# Antibody Fv substitutions against a succinate dehydrogenase flavin-adding protein

Target sequence: MIKNLPDTQNRRKRVLWRARHRGMKEMDLMLGRYAEQNLAGMNEAQLTEFETILEVSDALLLDWLTGKSETPDDFQTVMFTQIKSQSFLTSDYKKL

Starting Fv: VH: EVQLLESGGGLVQPGGSLRLSCAASGFTNKNLSMNWVRQAPGKGLEWVSSITGLGDKIYYADSLKGRFTISRDNSKNTLYLQMNSLRAEDTAVYYCARIDLENRLIWGQGTLVTVSS VL: QSVLTQPPSASGTPGQRVTISCTGTSSNNLGNQIVSWYQQLPGTAPKLLIYGDKPADSGVPNRFSGSKSGTSASLAISGLRSEDFADYYCGTRDSSTRADVFGGGTRLEIK

Computed backbone of the complex, before any changes:
Amino acid sequence: MIKNLPDTQNRRKRVLWRARHRGMKEMDLMLGRYAEQNLAGMNEAQLTEFETILEVSDALLLDWLTGKSETPDDFQTVMFTQIKSQSFLTSDYKKL
Amino acid sequence: EVQLLESGGGLVQPGGSLRLSCAASGFTNKNLSMNWVRQAPGKGLEWVSSITGLGDKIYYADSLKGRFTISRDNSKNTLYLQMNSLRAEDTAVYYCARIDLENRLIWGQGTLVTVSS
Amino acid sequence: QSVLTQPPSASGTPGQRVTISCTGTSSNNLGNQIVSWYQQLPGTAPKLLIYGDKPADSGVPNRFSGSKSGTSASLAISGLRSEDFADYYCGTRDSSTRADVFGGGTRLEIK
């Protein structure tokens, strides 16, 4: 027994850090913004769903977003749709 | 060390019911689709049913419509198949199968269901 | 009623190469679907062997390979060994029905 048992605050801190530090700027922005805006209000099921999305590689997420591969049923959800709405495509893409 | 372990198979009379379970362990990602696939003795593989990780989408083979119910309990990492109105042609080994993040199927060991008088 | 067509059997002698076909039908022509190959040794569960053109994991010998052209996919086994005696199934997920579909299976015999 350790007096520093894991709790939902520690879990949320780890999830936020993972969402911001993916290695691809598009994914960092999309997932990081969603986490910053929504993480505090997520219940256990929503946290588990978000954690599952965070385990998908950036390459595979990009394939789904661009239509190179079909998005699996597991990720055709309200949460994934909301995350996609954090896209930088309308504003950030114009800098190119 | 991922494992899928089916249980609940056995001998049942026609018209009877049986509930299969599949315990999942060792997976780091918990909210991915799971499936039941069956194989009658000496026959090929037949997909039975699928349920998404969240449980929000459920699919059944047309031939089984209305008799079988798939469900899951994510707090126990367990998949279920409730089989009602069983018939002799439902005799098979029933496999649990789960996808990974790369959409590949990982199979359990199977549990035998025998429907016979 | 398998949606995918496989020959019911194949055979070869140790050291030879054998190819097992998996052909789409009018109801599912394989399209852009990824075709998987499963090995089922006698008395065991199916095990994923090939996913598309890649081995399932590092434990799959490199003498197993998969390919796809149009409405047909193939599993090739080179350097046949006696332990390759098994049933081999192709499978894919039908995008429109969301059903997993399998071929009828091919019994490979090593003579």

The target is the succinate dehydrogenase flavin-adding protein (CptAB antitoxin) of a Hyphomicrobiales bacterium. The site is largely acidic and spans a helical stretch from T48 to E55, the loop residues V56 and S57, helical L60 and W64, and a loop and helix from E70 to Q76. In the starting design, VH CDR-H2 and VL CDR-L3 gather around target D73, while VH S33 and G53 hydrogen-bond to target D74.

All structures and binding outcomes here are computed, not measured. Binder residues are marked VH or VL and numbered sequentially along each chain, not by an antibody numbering scheme.

## VH K30I

With VH K30I, predicted binding is stronger than that of the starting design. The CDR-H1 lysine only grazes target T52, whereas isoleucine packs against both T52 and E55. A branched hydrophobic side chain probably settles on this helix better than a flexible, charged one. The substitution is kept.

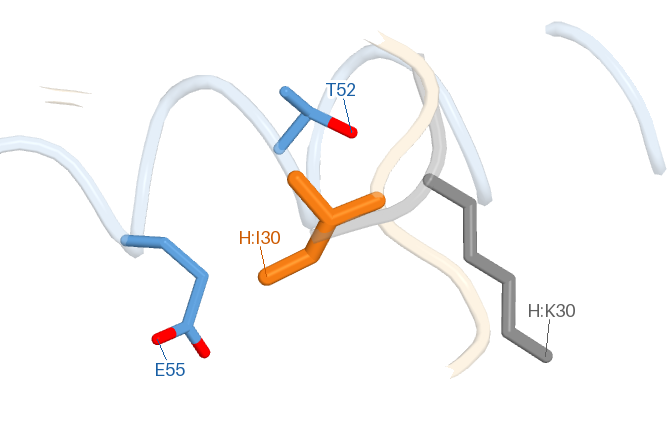
VH K30I beside target T52 and E55, with the old side chain gray, the new one orange and target residues blue. These views use one predicted model apiece and draw its polar contacts as dashes; the text follows the consensus of the predictions, so the two can differ.

## VH E102D

VH E102D lowers predicted binding relative to the best design so far. In CDR-H3, glutamate brushes target L60, but the shorter aspartate makes no lasting contact. VH T52 and K57 also lose their packing on target D73. The charge is unchanged, so reach may be what matters. Glutamate stays.

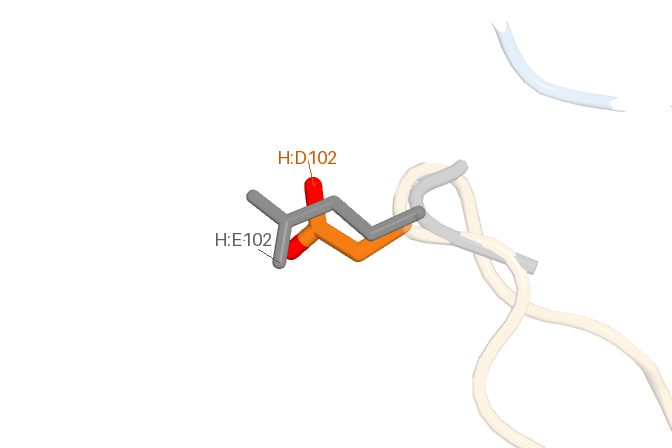
VH E102D, with the old binder overlaid on the new pose and no target residue near enough to draw.

## VL L30I+S96R

VL L30I+S96R is predicted to bind on par with the best design so far. Neither leucine nor isoleucine engages the target from CDR-L1. In CDR-L3, serine skims target E70, and arginine finds no stable partner despite the acidic surface nearby. Neither substitution is kept.

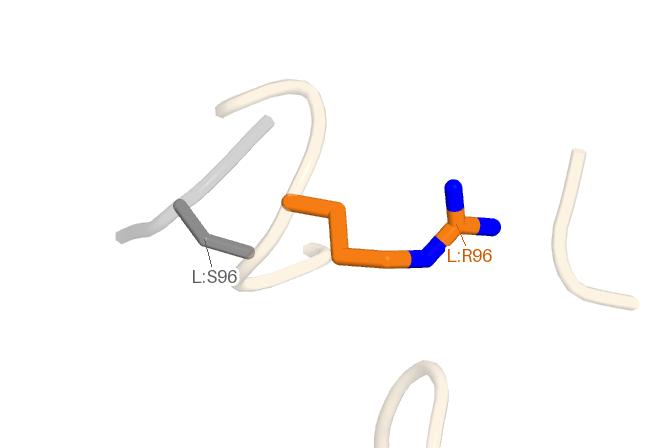
VL S96R, with the old binder overlaid on the new pose and no target residue within drawing range.

## VL S95F

In the predictions, VL S95F performs about as well as the best design so far. Serine and phenylalanine both pack on target E70 from CDR-L3. The ring gains no new partner, so its extra bulk appears to add little. Serine stays.

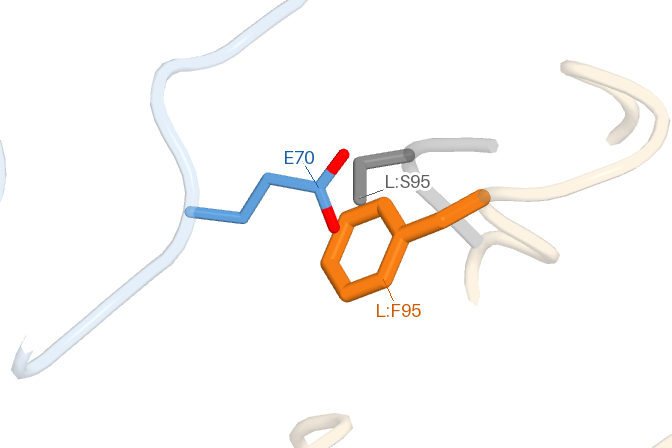
VL S95F next to target E70.

## VH T52H

VH T52H is expected to fall short of the best design so far. This CDR-H2 position trades packing on target D73 for a hydrogen bond to it, and the pose shifts. VH L101 gains packing on target F75, but VH Y59 loses its hydrogen bond to D73, and VH K57 loses both its packing there and its bond to the target Q76 backbone. The larger ring seems to unsettle its neighbors, and it is not kept.

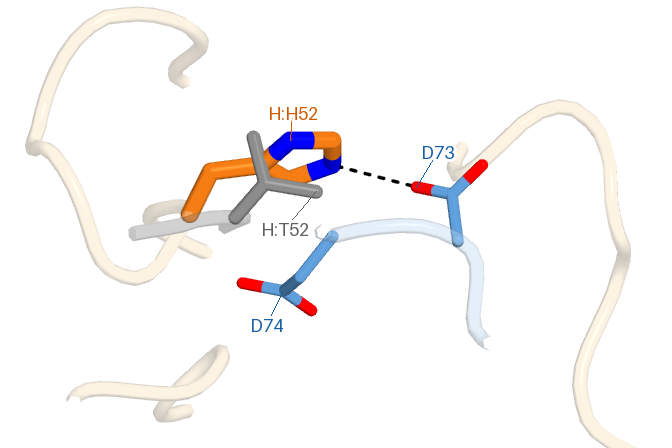
VH T52H with target D73 and D74.

## VH S33G+T52S

VH S33G+T52S is a large predicted setback for binding. Beforehand, VH S33 in CDR-H1 hydrogen-bonds to target D74 through backbone and side chain, and VH T52 packs on target D73. Afterward, the binder cannot be placed reliably, so its contacts are unknown. Losing the serine hydroxyl is a plausible cause, but this pair cannot separate the two effects. Both are discarded.

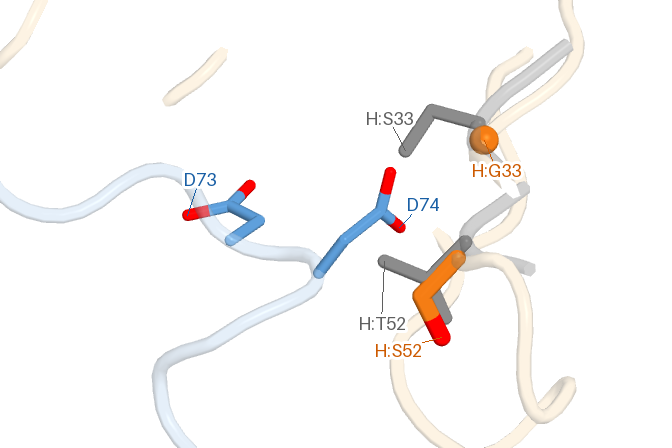
VH S33G+T52S with target D73 and D74.

## VH L101V

With VH L101V, modelled binding is stronger than that of the best design so far. The CDR-H3 leucine packs only on target E55, while valine also meets V56 and F75. VH N29 now packs on target T52 and hydrogen-bonds to E55, and VH I30 reaches target T48, although VH K57 loses its bond to the target Q76 backbone. The smaller side chain may let the heavy chain seat more closely. Valine joins VH K30I in the new best design.

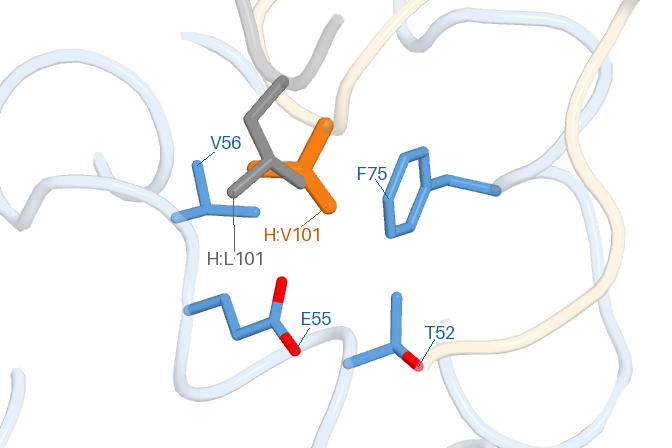
VH L101V among target T52, E55, V56 and F75.

## VH T28H+Y59L

VH T28H+Y59L decreases predicted binding. At VH position 28, histidine only grazes target T48, as threonine does. In CDR-H2, leucine lacks the tyrosine hydroxyl that bonds to target D73 and makes no lasting contact. That loss is the likelier cause, though it is not tested alone. Neither substitution is kept.

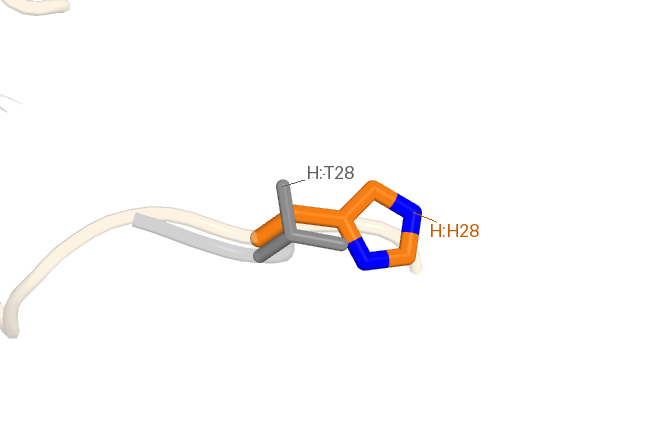
VH T28H, with no target residue near enough to draw.

## VH N29S+T52S

VH N29S+T52S is predicted to bind more loosely than the best design so far. At VH position 29 in CDR-H1, serine keeps the packing on target T52 but loses asparagine's hydrogen bond to E55. At VH position 52, serine gives up the packing on target D73 and only brushes D74. Either loss could contribute, and the pair is dropped.

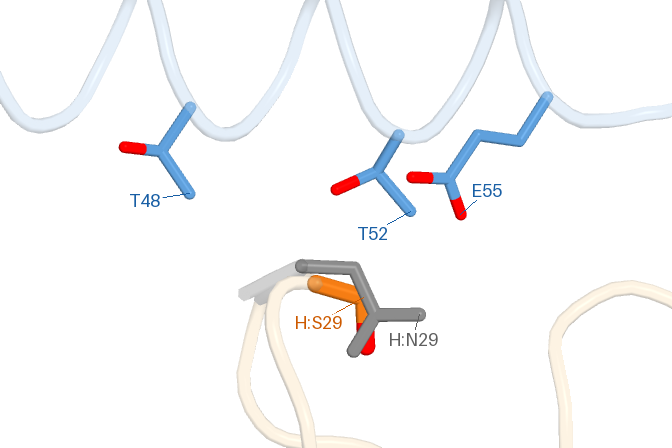
VH N29S with target T48, T52 and E55.

## VH N29S+E102Y

VH N29S+E102Y performs far worse in the predictions than the best design so far. In that design, VH E102 hydrogen-bonds to the backbone and side chain of target S57 and packs on L60. Tyrosine instead packs on target W64 and F75, and the pose shifts. VH position 29 loses contact with the target, and VH I30 loses its hold on target T48, E49 and T52. The new aromatic packing apparently cannot offset these losses, and the pair is dropped.

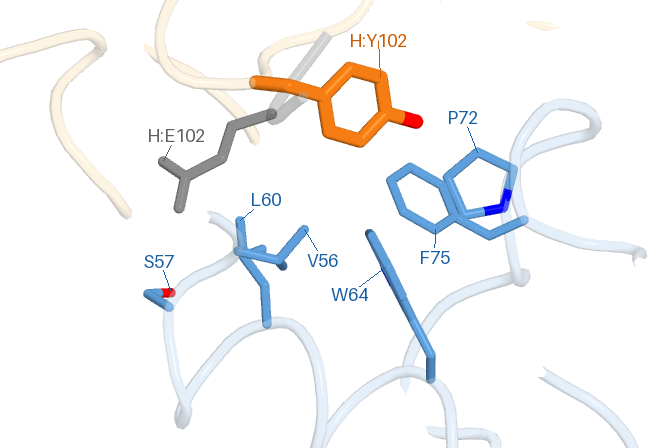
VH E102Y with target V56, S57, L60, W64, P72 and F75.

## VH N29S

VH N29S alone is expected to fall short of the best design so far. Serine still packs on target T52, but the hydrogen bond to E55 disappears, as does the packing of VH V101 on target F75. This substitution could therefore explain the decline with VH N29S+T52S, while the steeper drop with VH N29S+E102Y points to an added cost from tyrosine. Asparagine stays.

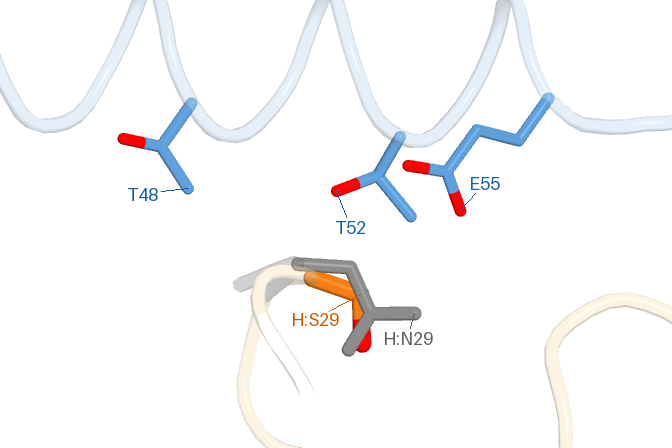
VH N29S beside target T48, T52 and E55.

## VH T52S+V101A

VH T52S+V101A is predicted to be a neutral change for binding. Serine only skims target D73 and D74, and alanine replaces valine's packing with light touches on target T52, E55, V56, W64 and F75. New contacts may compensate, as VH K57 hydrogen-bonds to target Q76 and VH E102 packs on target V56. The pair is not kept, but its tolerance suggests that VH S33G drives the earlier loss with VH S33G+T52S.

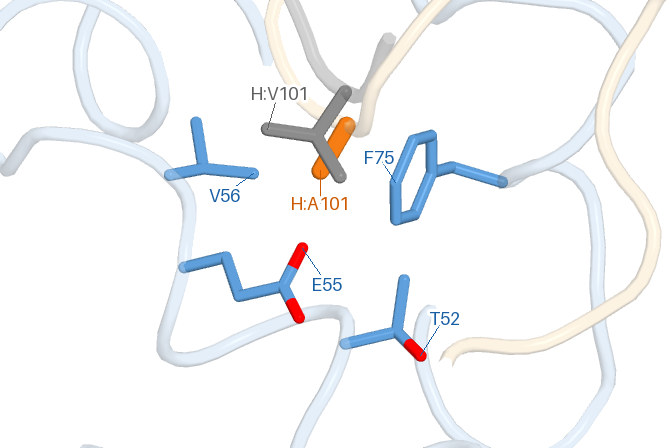
VH V101A among target T52, E55, V56 and F75.

## VH I30D

With VH I30D, predicted binding is far weaker than that of the best design so far. Isoleucine packs on target T48, E49 and T52, with a backbone hydrogen bond to T52, and aspartate retains none of this. Also lost are the VH K57 salt bridge to target D73, VH V101 packing on target F75 and the VH E102 bond to the target S57 backbone. The carboxylate is probably repelled by target E49 and E55, and it offers little nonpolar surface. Isoleucine stays.

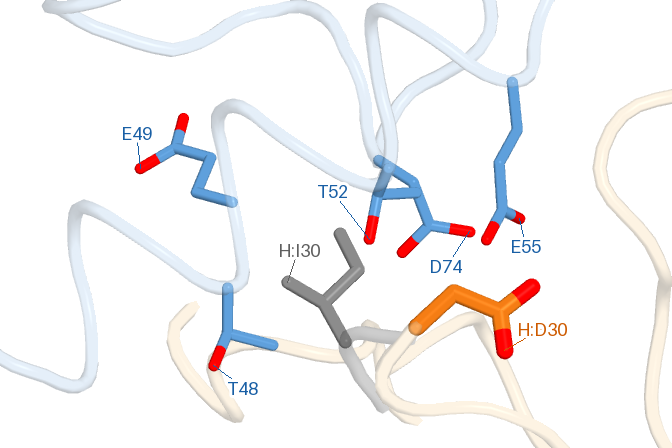
VH I30D with target T48, E49, T52, E55 and D74.

## VH E102T

VH E102T sharply decreases predicted binding. Threonine loses the contacts with target S57 and L60 and merely brushes E55. The pose shifts, bringing VL N32, I34 and Y51 against target E70, S69 and L60, respectively. Meanwhile, VH I30 loses its contact with target E49 and its bond to T52, and VH T52 no longer packs on target D73. Glutamate stays, since its length and carboxylate together seem to hold the pose.

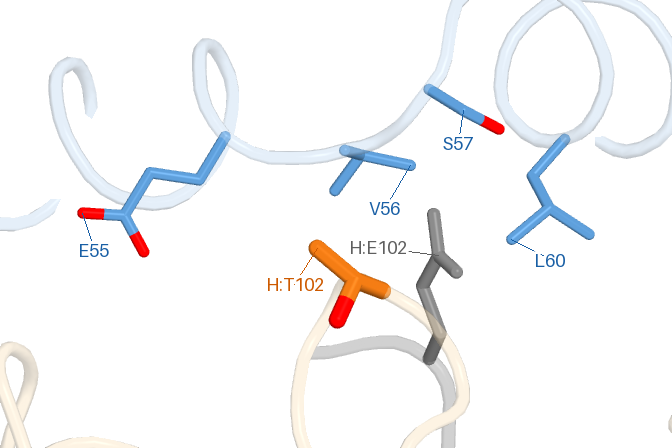
VH E102T with target E55, V56, S57 and L60.

## VL R98M

VL R98M is expected to bind more loosely than the best design so far. The CDR-L3 arginine forms salt bridges with target E70 and D73 and packs on D73, which methionine only grazes. Methionine is long but uncharged, so the positive charge appears to be what counts. Arginine stays.

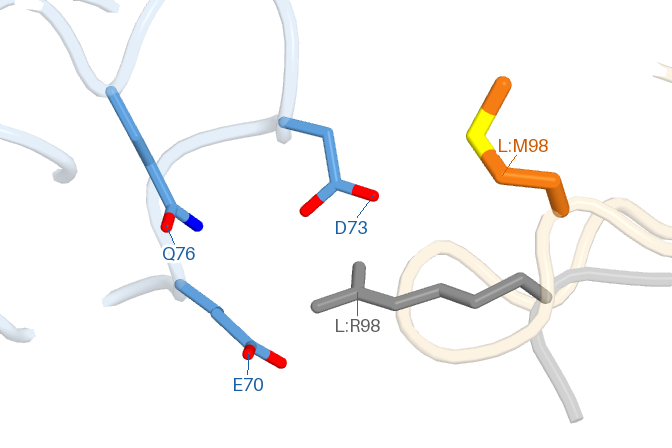
VL R98M with target E70, D73 and Q76.

## VH N29T+N103Q

In the predictions, VH N29T+N103Q performs better than the best design so far. Threonine keeps the packing on target T52 without the hydrogen bond to E55, so that bond is not essential here. In CDR-H3, asparagine has no stable contact, while the longer glutamine packs on target P72. Threonine's methyl group, glutamine's reach or both may help, as neither is tested alone. Both substitutions are carried forward.

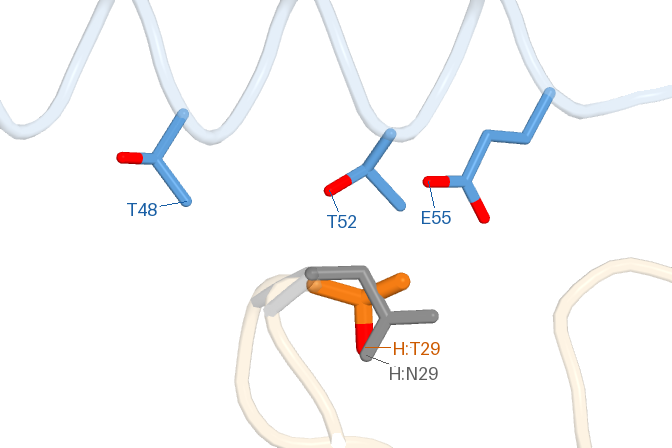
VH N29T with target T48, T52 and E55.

## VH L32R

VH L32R is expected to fall far short of the best design so far. The CDR-H1 leucine packs on target D74 and F75, and arginine exchanges this for a salt bridge with E55. VH T29 loses its packing on target T52, and VH I30 loses its contact with target E49 and its backbone bond to T52. The salt bridge seems to come at the cost of the loop's fit. Leucine stays.

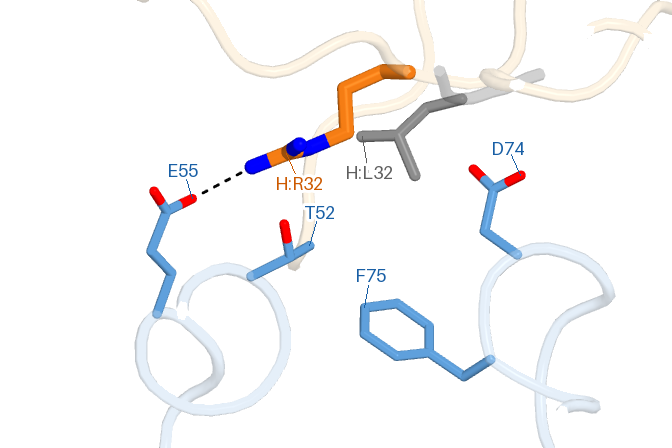
VH L32R with target T52, E55, D74 and F75.

## Final design

The best design overall carries VH N29T+K30I+L101V+N103Q with VL unchanged. It is predicted to bind far better than the starting design, with a confidently modelled interface.

Final Fv: VH: EVQLLESGGGLVQPGGSLRLSCAASGFTTINLSMNWVRQAPGKGLEWVSSITGLGDKIYYADSLKGRFTISRDNSKNTLYLQMNSLRAEDTAVYYCARIDVEQRLIWGQGTLVTVSS VL: QSVLTQPPSASGTPGQRVTISCTGTSSNNLGNQIVSWYQQLPGTAPKLLIYGDKPADSGVPNRFSGSKSGTSASLAISGLRSEDFADYYCGTRDSSTRADVFGGGTRLEIK

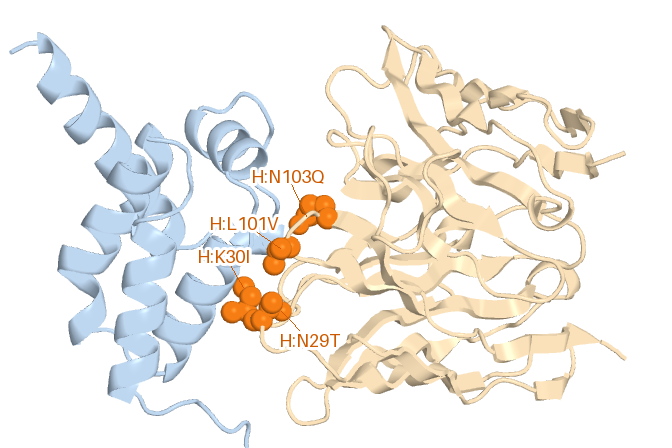
The final complex, with the target pale blue, the binder pale orange and side chains that differ from the start as orange spheres.

## What this target wants from a binder

The predictions favor compact nonpolar packing on the target's T48 to V56 stretch and F75. This means isoleucine at VH 30, leucine at VH 32 and valine at VH 101, where alanine is tolerated alongside VH T52S. VH T29 and Q103 are favored as a pair, packing on target T52 and P72.

Around the acidic target residues E70, D73 and D74, the predictions favor hydrogen-bond donors and well-placed positive charges. VH S33 and the VH G53 backbone engage D74, VH Y59 and K57 engage D73, and VL R98 bridges E70 and D73. VH 52 suits a small side chain such as threonine. At VH 102, glutamate reaches target S57 and is preferred to every replacement tried.

The predictions disfavor charge at VH 30 or 32, serine at VH 29, histidine at VH 52, and removing the polar groups that meet target D73 and D74. The substitutions tried at VL 30, 95 and 96 bring no predicted gain. A new salt bridge or aromatic contact is not favored when it displaces CDR-H1 from the target helix.